# Editing a minibinder against RecX

RecX is a bacterial regulatory protein that modulates the recombinase RecA. The site studied here was mostly helical, with exposed hydrophobic side chains, charged residues around them, and a short loop offering backbone groups for hydrogen bonds.

Target sequence: MNDREYALRKARLMAEKGWGNFPIRLALMDLKIPEGLVDDALNRVSKEFGEEERITMLLEKRKGLEREKMIRFLTGRGFAFEKIFEILGGVDS

Starting minibinder, 89 residues: RLKKRNVTVTIRRKGEEEPALTVTFEIPVYVNDEPDEPFLNIWKPVRVGDDKVYLWKPGEDVKIGEPVEFDVKDYTVTVTVLPNEEEEQ

Predicted starting complex, target first:
Amino acid sequence: MNDREYALRKARLMAEKGWGNFPIRLALMDLKIPEGLVDDALNRVSKEFGEEERITMLLEKRKGLEREKMIRFLTGRGFAFEKIFEILGGVDS
Amino acid sequence: RLKKRNVTVTIRRKGEEEPALTVTFEIPVYVNDEPDEPFLNIWKPVRVGDDKVYLWKPGEDVKIGEPVEFDVKDYTVTVTVLPNEEEEQ
């Protein structure tokens, strides 16, 4: 398995588990995968399963969680506030 | 509530006393019932010389004006959330 295929497989697995793009990048960098291949993997995974869709999946898995606890949970998964509030709503206030 | 705050970020190479970079920029922070303890969340790359330093600070409650320090590879990063001018008056 070459670095390109390995990077893509790893990124897909992390995205399926609900990780944001930034933690995925960090994990691939720790594996010493060249930056160009990391960028390629992240671009491809983002088109397949965007961060907004990952957040939505996590919201469904944790329906009973209070809003503040959900926000804190999502930040721990590496999502930026802008993306989180696009999905949760209330950004206009 | 999501509010905007200026943050000052100082990045210093480990073993060096002089900062390699000091910047201030505005980011959203989450504020609940403790307005002087915003919830900070940073996932941002910055360039330090030829290096790209990936600042990552998963959500953390902090105090306005109190620096928070963490390591990223060969760098020590200090982040301070500044008071909002409107709230100081």

The binder's strands lay across one target patch around Phe22 and Leu26 and another around Phe81 and Phe85. All structures and effects on binding were computational predictions, not measurements. Each candidate was made from the current lead, initially the starting design, and compared with it. Edited residues below belong to the binder, and the residues they touched belong to the target.

## Candidate 1

The edits were asparagine 41 to methionine, lysine 44 to tyrosine, leucine 55 to glycine and lysine 73 to isoleucine. Asn41 had rested against Thr75 and Phe81 and hydrogen-bonded to the Phe79 backbone. Lys44 and Leu55 had grazed Phe22, while Lys73 had no regular partner.

The result was a large predicted loss, with no reliable binding pose. Methionine cannot reproduce asparagine's hydrogen bonding and glycine tends to destabilize strands, so either may have contributed.

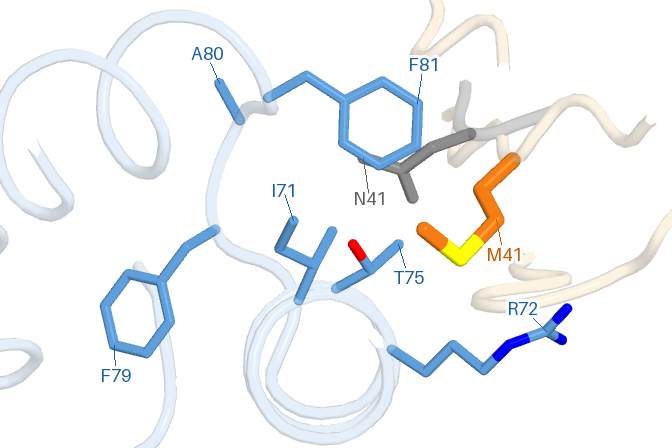
Asparagine 41 to methionine near target Thr75, Phe79 and Phe81, with the old side chain gray, the new one orange and target residues blue. The close-ups each come from a single predicted structure, whose polar contacts are dashed; the description keeps to bonds found in a majority of the models.

## Candidate 2

This candidate combined tyrosine 30 to phenylalanine, asparagine 32 to arginine, proline 67 to serine and valine 79 to arginine. Tyr30 had contacted Glu68, Ile71, Phe81 and Phe85, and Asn32 had hydrogen-bonded to Glu68. The others had no lasting contact.

Predicted binding was greatly reduced, and the binder's placement became uncertain. Disturbed contacts around Glu68, or a charge unsettling the strand at binder position 79, could have been responsible.

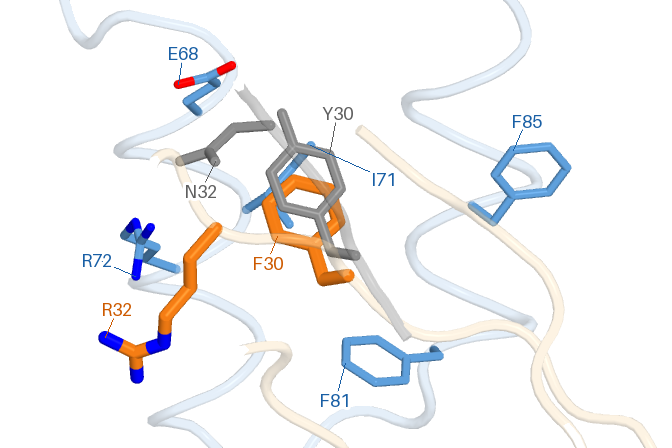
Tyrosine 30 to phenylalanine and asparagine 32 to arginine near target Glu68, Ile71 and Phe81.

## Candidate 3

Leucine 2 to isoleucine accompanied tryptophan 43 to arginine. Leu2 had touched Phe81 and Phe85. Trp43 had covered Phe22, Pro23 and Gly78 and hydrogen-bonded to the Thr75 backbone.

Predicted binding was essentially unchanged, and the edits were not kept. Ile2 retained leucine's partners, while Arg43 lay against Phe22, Phe79 and Ala80 and hydrogen-bonded to the Gly78 backbone. Binder Trp56 took over packing against Pro23 and Gly78, which may have compensated for the missing ring.

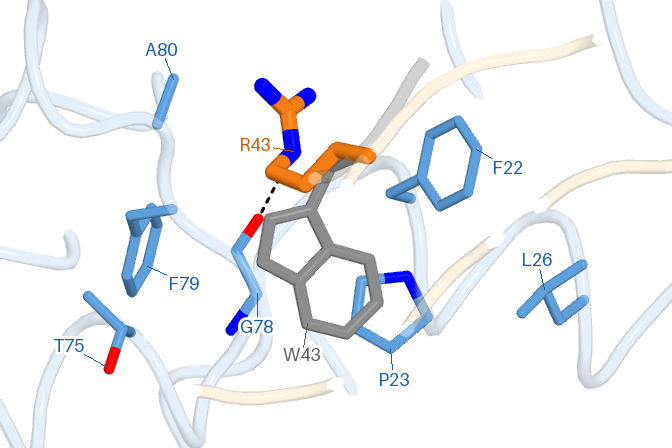
Tryptophan 43 to arginine among target Phe22, Thr75 and Gly78.

## Candidate 4

Asparagine 41 to aspartate came with proline 45 to serine. Asn41 had hydrogen-bonded to the Phe79 backbone, and Pro45 had brushed Phe22.

The candidate underperformed in silico and lacked a dependable pose. Aspartate resembles asparagine in shape but is charged and cannot donate a side-chain hydrogen bond, possibly a poor match for this loop.

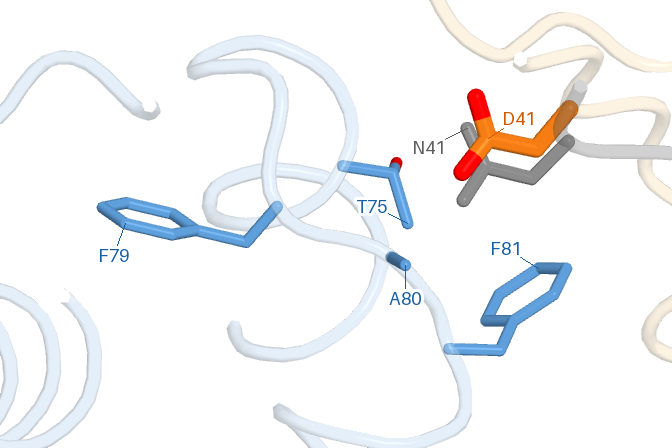
Asparagine 41 to aspartate beside target Thr75, Phe79 and Phe81.

## Candidate 5

The edits were leucine 2 to aspartate, tyrosine 30 to histidine, lysine 44 to proline and proline 45 to methionine. Leu2 and Tyr30 had shared Phe81 and Phe85, and the other two had skimmed Phe22.

This combination was predicted to bind far worse, with no clear placement. More polar side chains probably suited the aromatic patch poorly, and the new proline may have distorted its strand.

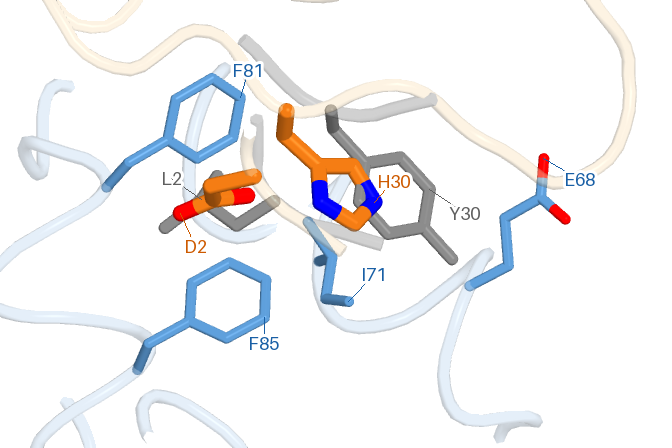
Tyrosine 30 to histidine and leucine 2 to aspartate, overlaid on the earlier pose near target Phe81 and Phe85.

## Candidate 6

Arginine 1 to methionine was paired with phenylalanine 39 to isoleucine. Arg1 had no regular partner, whereas Phe39 had leaned on Arg72, Thr75 and Phe81.

A large predicted gain made this the current lead. Met1 stayed out of steady contact, Ile39 kept Arg72 and Phe81, and the backbone of binder Gly59 gained a hydrogen bond to Thr75. The smaller, strand-favoring isoleucine may have let that loop approach, although neither edit was tested alone.

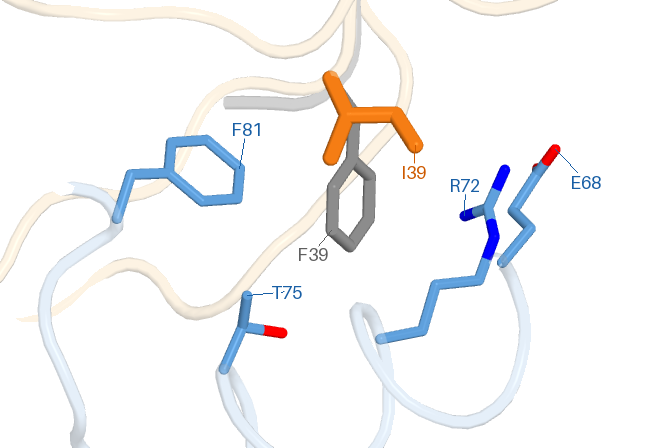
Phenylalanine 39 to isoleucine near target Arg72, Thr75 and Phe81.

## Candidate 7

Leucine 40 to lysine accompanied lysine 73 to glutamine. Leu40 had lightly touched Phe81, and Lys73 had no persistent contact.

The pair was expected to reduce affinity sharply, and no trustworthy pose emerged. The old contacts did not explain this; Leu40 may have supported the binder's own fold.

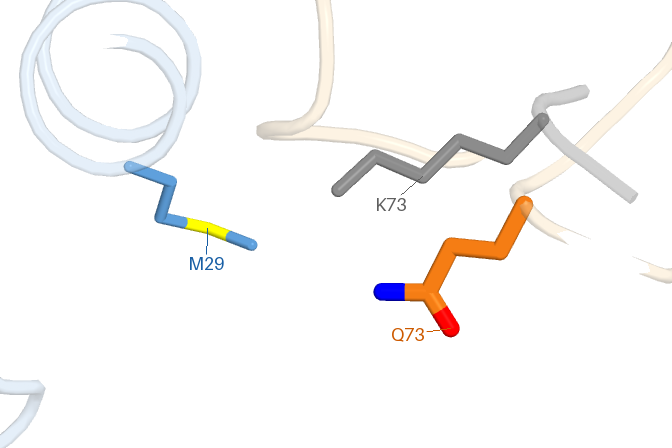
Lysine 73 to glutamine, overlaid on the earlier pose near target Met29.

## Candidate 8

This candidate carried leucine 2 to methionine, isoleucine 39 to lysine, tryptophan 43 to serine and tryptophan 56 to isoleucine. Leu2 had touched Phe81 and Phe85, Ile39 had met Arg72 and Phe81, and the tryptophans had covered the region around Phe22 and Leu26.

Predicted binding fell steeply, leaving the pose unresolved. Removing both large rings and placing a positive charge near Arg72 were plausible causes.

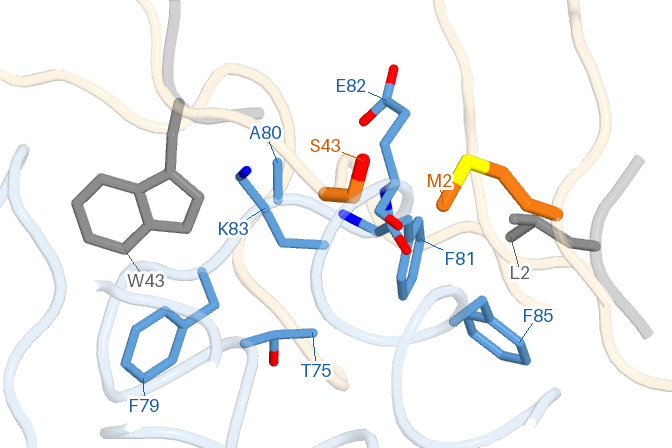
Tryptophan 43 to serine and leucine 2 to methionine, overlaid on the earlier pose near target Thr75, Phe81 and Phe85.

## Candidate 9

The sole edit was proline 45 to arginine. In the current lead, Pro45 had sat against Phe22.

Predicted binding improved, and the edit was carried forward. Arg45 only grazed Phe22, while binder Ile39 gained contact with Glu68. Since arginine made little direct contact, the benefit may have come from freeing the strand of proline's backbone constraint.

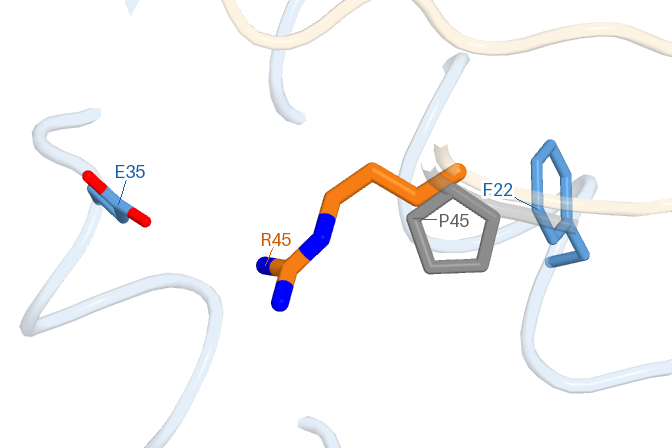
Proline 45 to arginine near target Phe22 and Glu35.

## Candidate 10

The edits were tyrosine 30 to glutamate, isoleucine 39 to valine, leucine 40 to phenylalanine and tyrosine 54 to glycine. The first three had all touched Phe81, Leu40 only lightly. Tyr54 had spanned Phe22, Arg25, Leu26 and Met29.

The candidate heavily underperformed in silico and could not be placed reliably. Losing a tyrosine ring from each hydrophobic patch probably contributed.

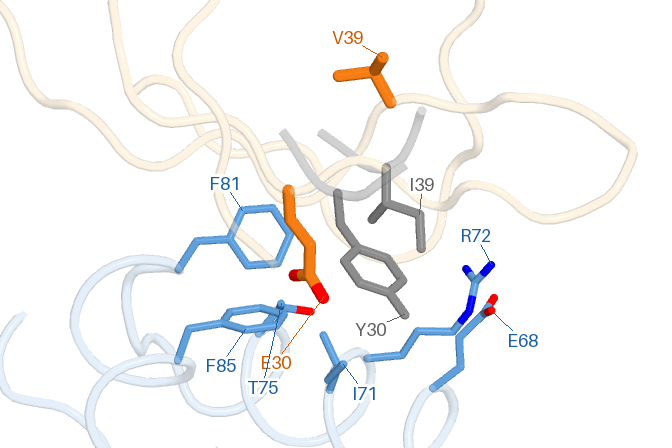
Tyrosine 30 to glutamate and isoleucine 39 to valine, overlaid on the earlier pose near target Glu68, Arg72 and Phe81.

## Candidate 11

Glutamate 26 to serine altered a strand position without a steady target partner.

Predicted binding stayed about level, so the current lead remained. Ser26 also found no partner, and binder Ile39 lost its Glu68 contact, suggesting that this contact mattered little.

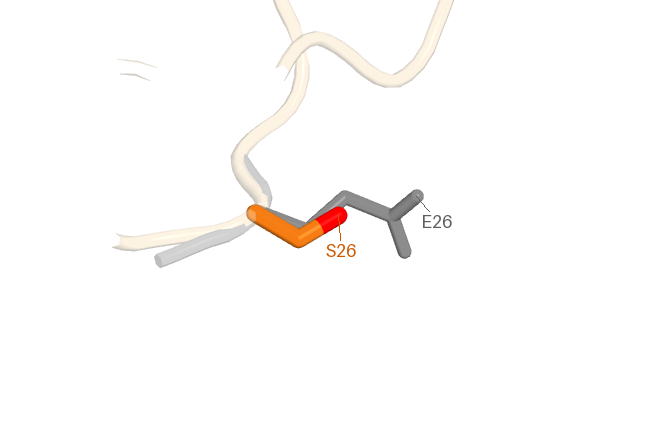
Glutamate 26 to serine, with no target residue close enough to draw.

## Candidate 12

This candidate combined valine 23 to arginine, valine 31 to glutamine, asparagine 32 to threonine and leucine 55 to valine. The original valines had no lasting contacts, Asn32 had hydrogen-bonded to Glu68, and Leu55 had brushed Phe22.

It outperformed the current lead in silico and replaced it. Arg23, Gln31 and Thr32 made no steady contact, and Val55 still brushed Phe22. Binder Trp56 gained packing against Phe22, while binder Arg45 approached the similarly charged Arg25. The added packing may have outweighed that repulsion and the lost hydrogen bond, but no single edit could be credited.

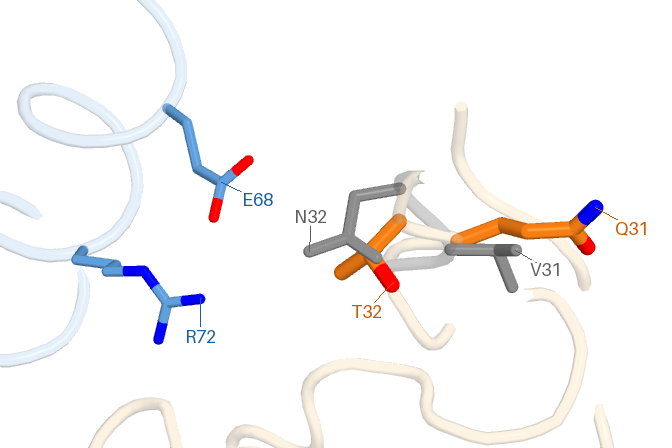
Asparagine 32 to threonine and valine 31 to glutamine near target Glu68 and Arg72.

## Candidate 13

Asparagine 41 to tyrosine came with lysine 52 to tyrosine. Asn41 had hydrogen-bonded to the Phe79 backbone, and Lys52 had formed a salt bridge with Glu35.

A large predicted loss followed. Tyr41 spread across Phe22, Thr75 and Gly78 through Phe81, hydrogen-bonding to the Gly78 backbone instead, while Tyr52 found no partner. Binder Trp43 lost its hold on Pro23 and Thr75. Crowding by Tyr41, the missing salt bridge, or both may have outweighed the broader contact.

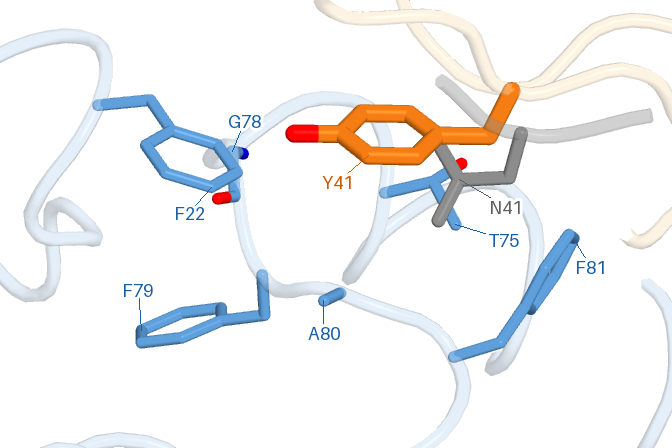
Asparagine 41 to tyrosine among target Phe22, Gly78, Phe79 and Phe81.

## Candidate 14

The edits were leucine 2 to tyrosine, arginine 45 to lysine, lysine 52 to glutamine and tyrosine 54 to isoleucine. Leu2 had contacted Phe81 and Phe85, Arg45 had sat near Arg25, Lys52 had paired with Glu35, and Tyr54 had covered the Phe22 patch.

The candidate was predicted to bind much worse, and its pose was uncertain. Giving up both the salt bridge and the nearby aromatic ring was one likely reason.

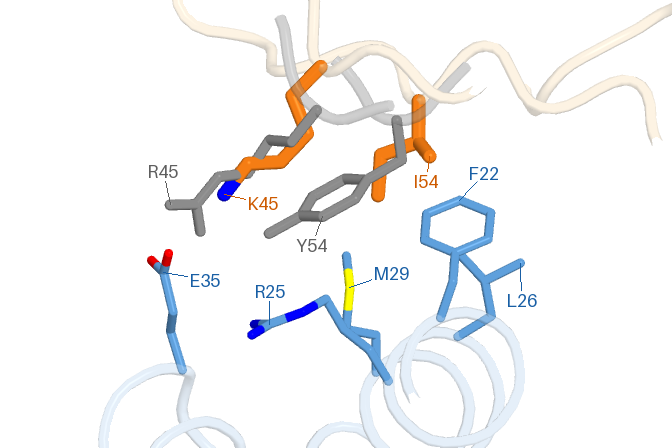
Tyrosine 54 to isoleucine and arginine 45 to lysine near target Phe22, Arg25 and Glu35.

## Candidate 15

Proline 28 to isoleucine changed a residue that had rested against Phe81 and Glu82.

The edit was expected to reduce affinity and was dropped. Ile28 kept both partners, and binder Arg45 even gained a salt bridge with Glu35, so the contacts did not explain the loss. Proline's rigidity may have helped here.

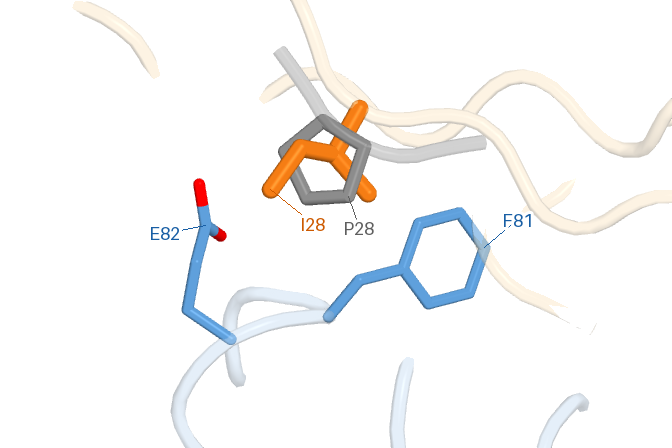
Proline 28 to isoleucine beside target Phe81 and Glu82.

## Candidate 16

Lysine 44 to leucine accompanied glycine 59 to aspartate. Lys44 had skimmed Phe22, and the Gly59 backbone had hydrogen-bonded to Thr75.

Predicted binding was strongly reduced. Leu44 still skimmed Phe22 and Asp59 formed a salt bridge with Arg72, but binder positions 59 and 43 both lost their hydrogen bonds to Thr75. Glycine may have allowed a close fit that the new charge pair could not replace.

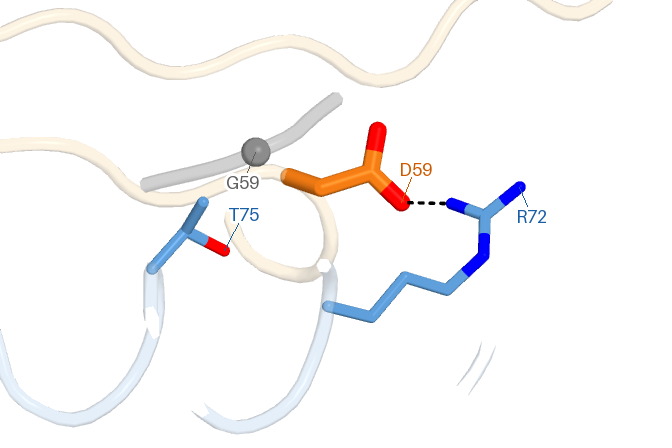
Glycine 59 to aspartate near target Arg72 and Thr75.

## Candidate 17

Tryptophan 43 to glutamine was paired with asparagine 84 to glutamate. Trp43 had touched Phe22, Pro23 and Gly78 and hydrogen-bonded to the Thr75 backbone; Asn84 had no regular partner.

Predicted affinity barely moved, and neither edit was adopted. Gln43 touched Phe22 and hydrogen-bonded to the Gly78 backbone, while Glu84 remained unengaged. As in candidate 3, binder Trp56 reached Pro23 and Gly78, apparently compensating.

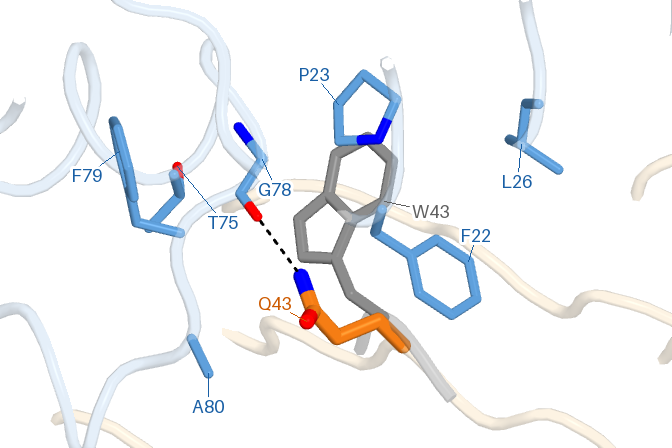
Tryptophan 43 to glutamine among target Phe22, Pro23 and Gly78.

## Candidate 18

This candidate carried proline 28 to isoleucine, asparagine 41 to tyrosine, lysine 52 to glutamate and aspartate 61 to glutamate. Pro28 had touched Phe81 and Glu82, and Asn41 had hydrogen-bonded to Phe79. Lys52 and Asp61 had formed salt bridges with Glu35 and Arg72, respectively.

The predicted loss was large, with no convincing pose. Ile28 had already underperformed alone, Tyr41 may have crowded the target loop, and Glu52 probably repelled Glu35.

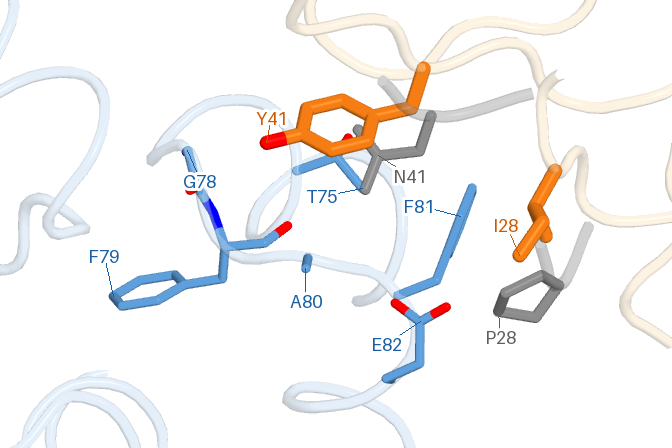
Asparagine 41 to tyrosine and proline 28 to isoleucine near target Phe79, Phe81 and Glu82.

## Candidate 19

The edits were tyrosine 30 to lysine, leucine 40 to tyrosine, arginine 45 to tyrosine and proline 58 to serine. Tyr30 had covered Ile71, Phe81 and Phe85, and Arg45 had neighbored Arg25. Leu40 had grazed Phe81, as Pro58 had Thr75 and Gly76.

Predicted binding was far weaker, and the binder had no well-defined placement. Exchanging the ring at position 30 for a charge plausibly disrupted hydrophobic packing, though that edit was not isolated.

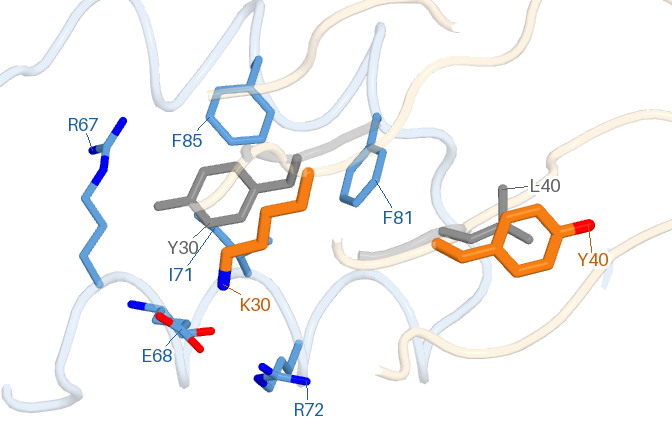
Tyrosine 30 to lysine and leucine 40 to tyrosine, overlaid on the earlier pose near target Ile71, Phe81 and Phe85.

## The resulting design

Candidate 12 was the best overall, with a confidently modelled interface and far better predicted binding than the start. It combined its own four edits with those of candidates 6 and 9.

Final sequence: MLKKRNVTVTIRRKGEEEPALTRTFEIPVYQTDEPDEPILNIWKRVRVGDDKVYVWKPGEDVKIGEPVEFDVKDYTVTVTVLPNEEEEQ

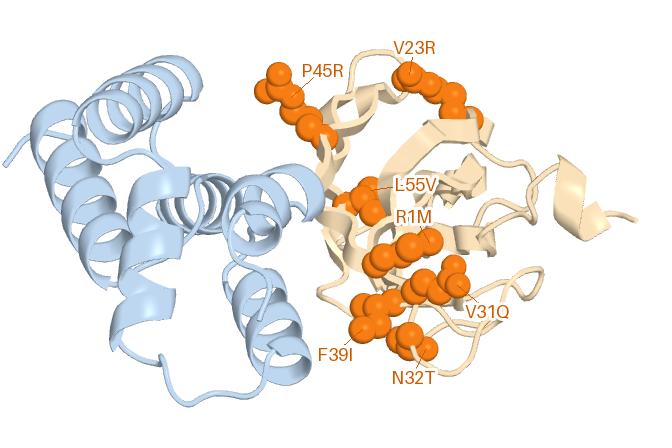
The whole final complex, with the target pale blue, the binder pale orange and side chains that differ from the start as orange spheres.

## What the predictions favored against RecX

The predictions favored hydrophobic cover on both target patches: binder Leu2, Pro28, Tyr30 and Ile39 around Phe81, and binder Tyr54 and Trp56 over Phe22 and Leu26. Between the patches, they favored compact residues making hydrogen bonds, namely binder Asn41 to the Phe79 backbone and binder Gly59 to Thr75. Binder position 43 accepted tryptophan, arginine or glutamine, each touching Phe22 and hydrogen-bonding to target backbone. Every lead kept binder Lys52 and Asp61 paired with target Glu35 and Arg72.

Single edits showed that arginine was preferred to proline at binder position 45, and proline to isoleucine at 28; the other preferences were inferred from grouped edits. On that evidence, the changes to avoid were charged side chains at binder positions 2, 30, 39 or 40, loss of the Tyr54 ring, and replacement of Asn41, Lys52 or Gly59. Broader contact or an extra salt bridge did not guarantee a predicted gain.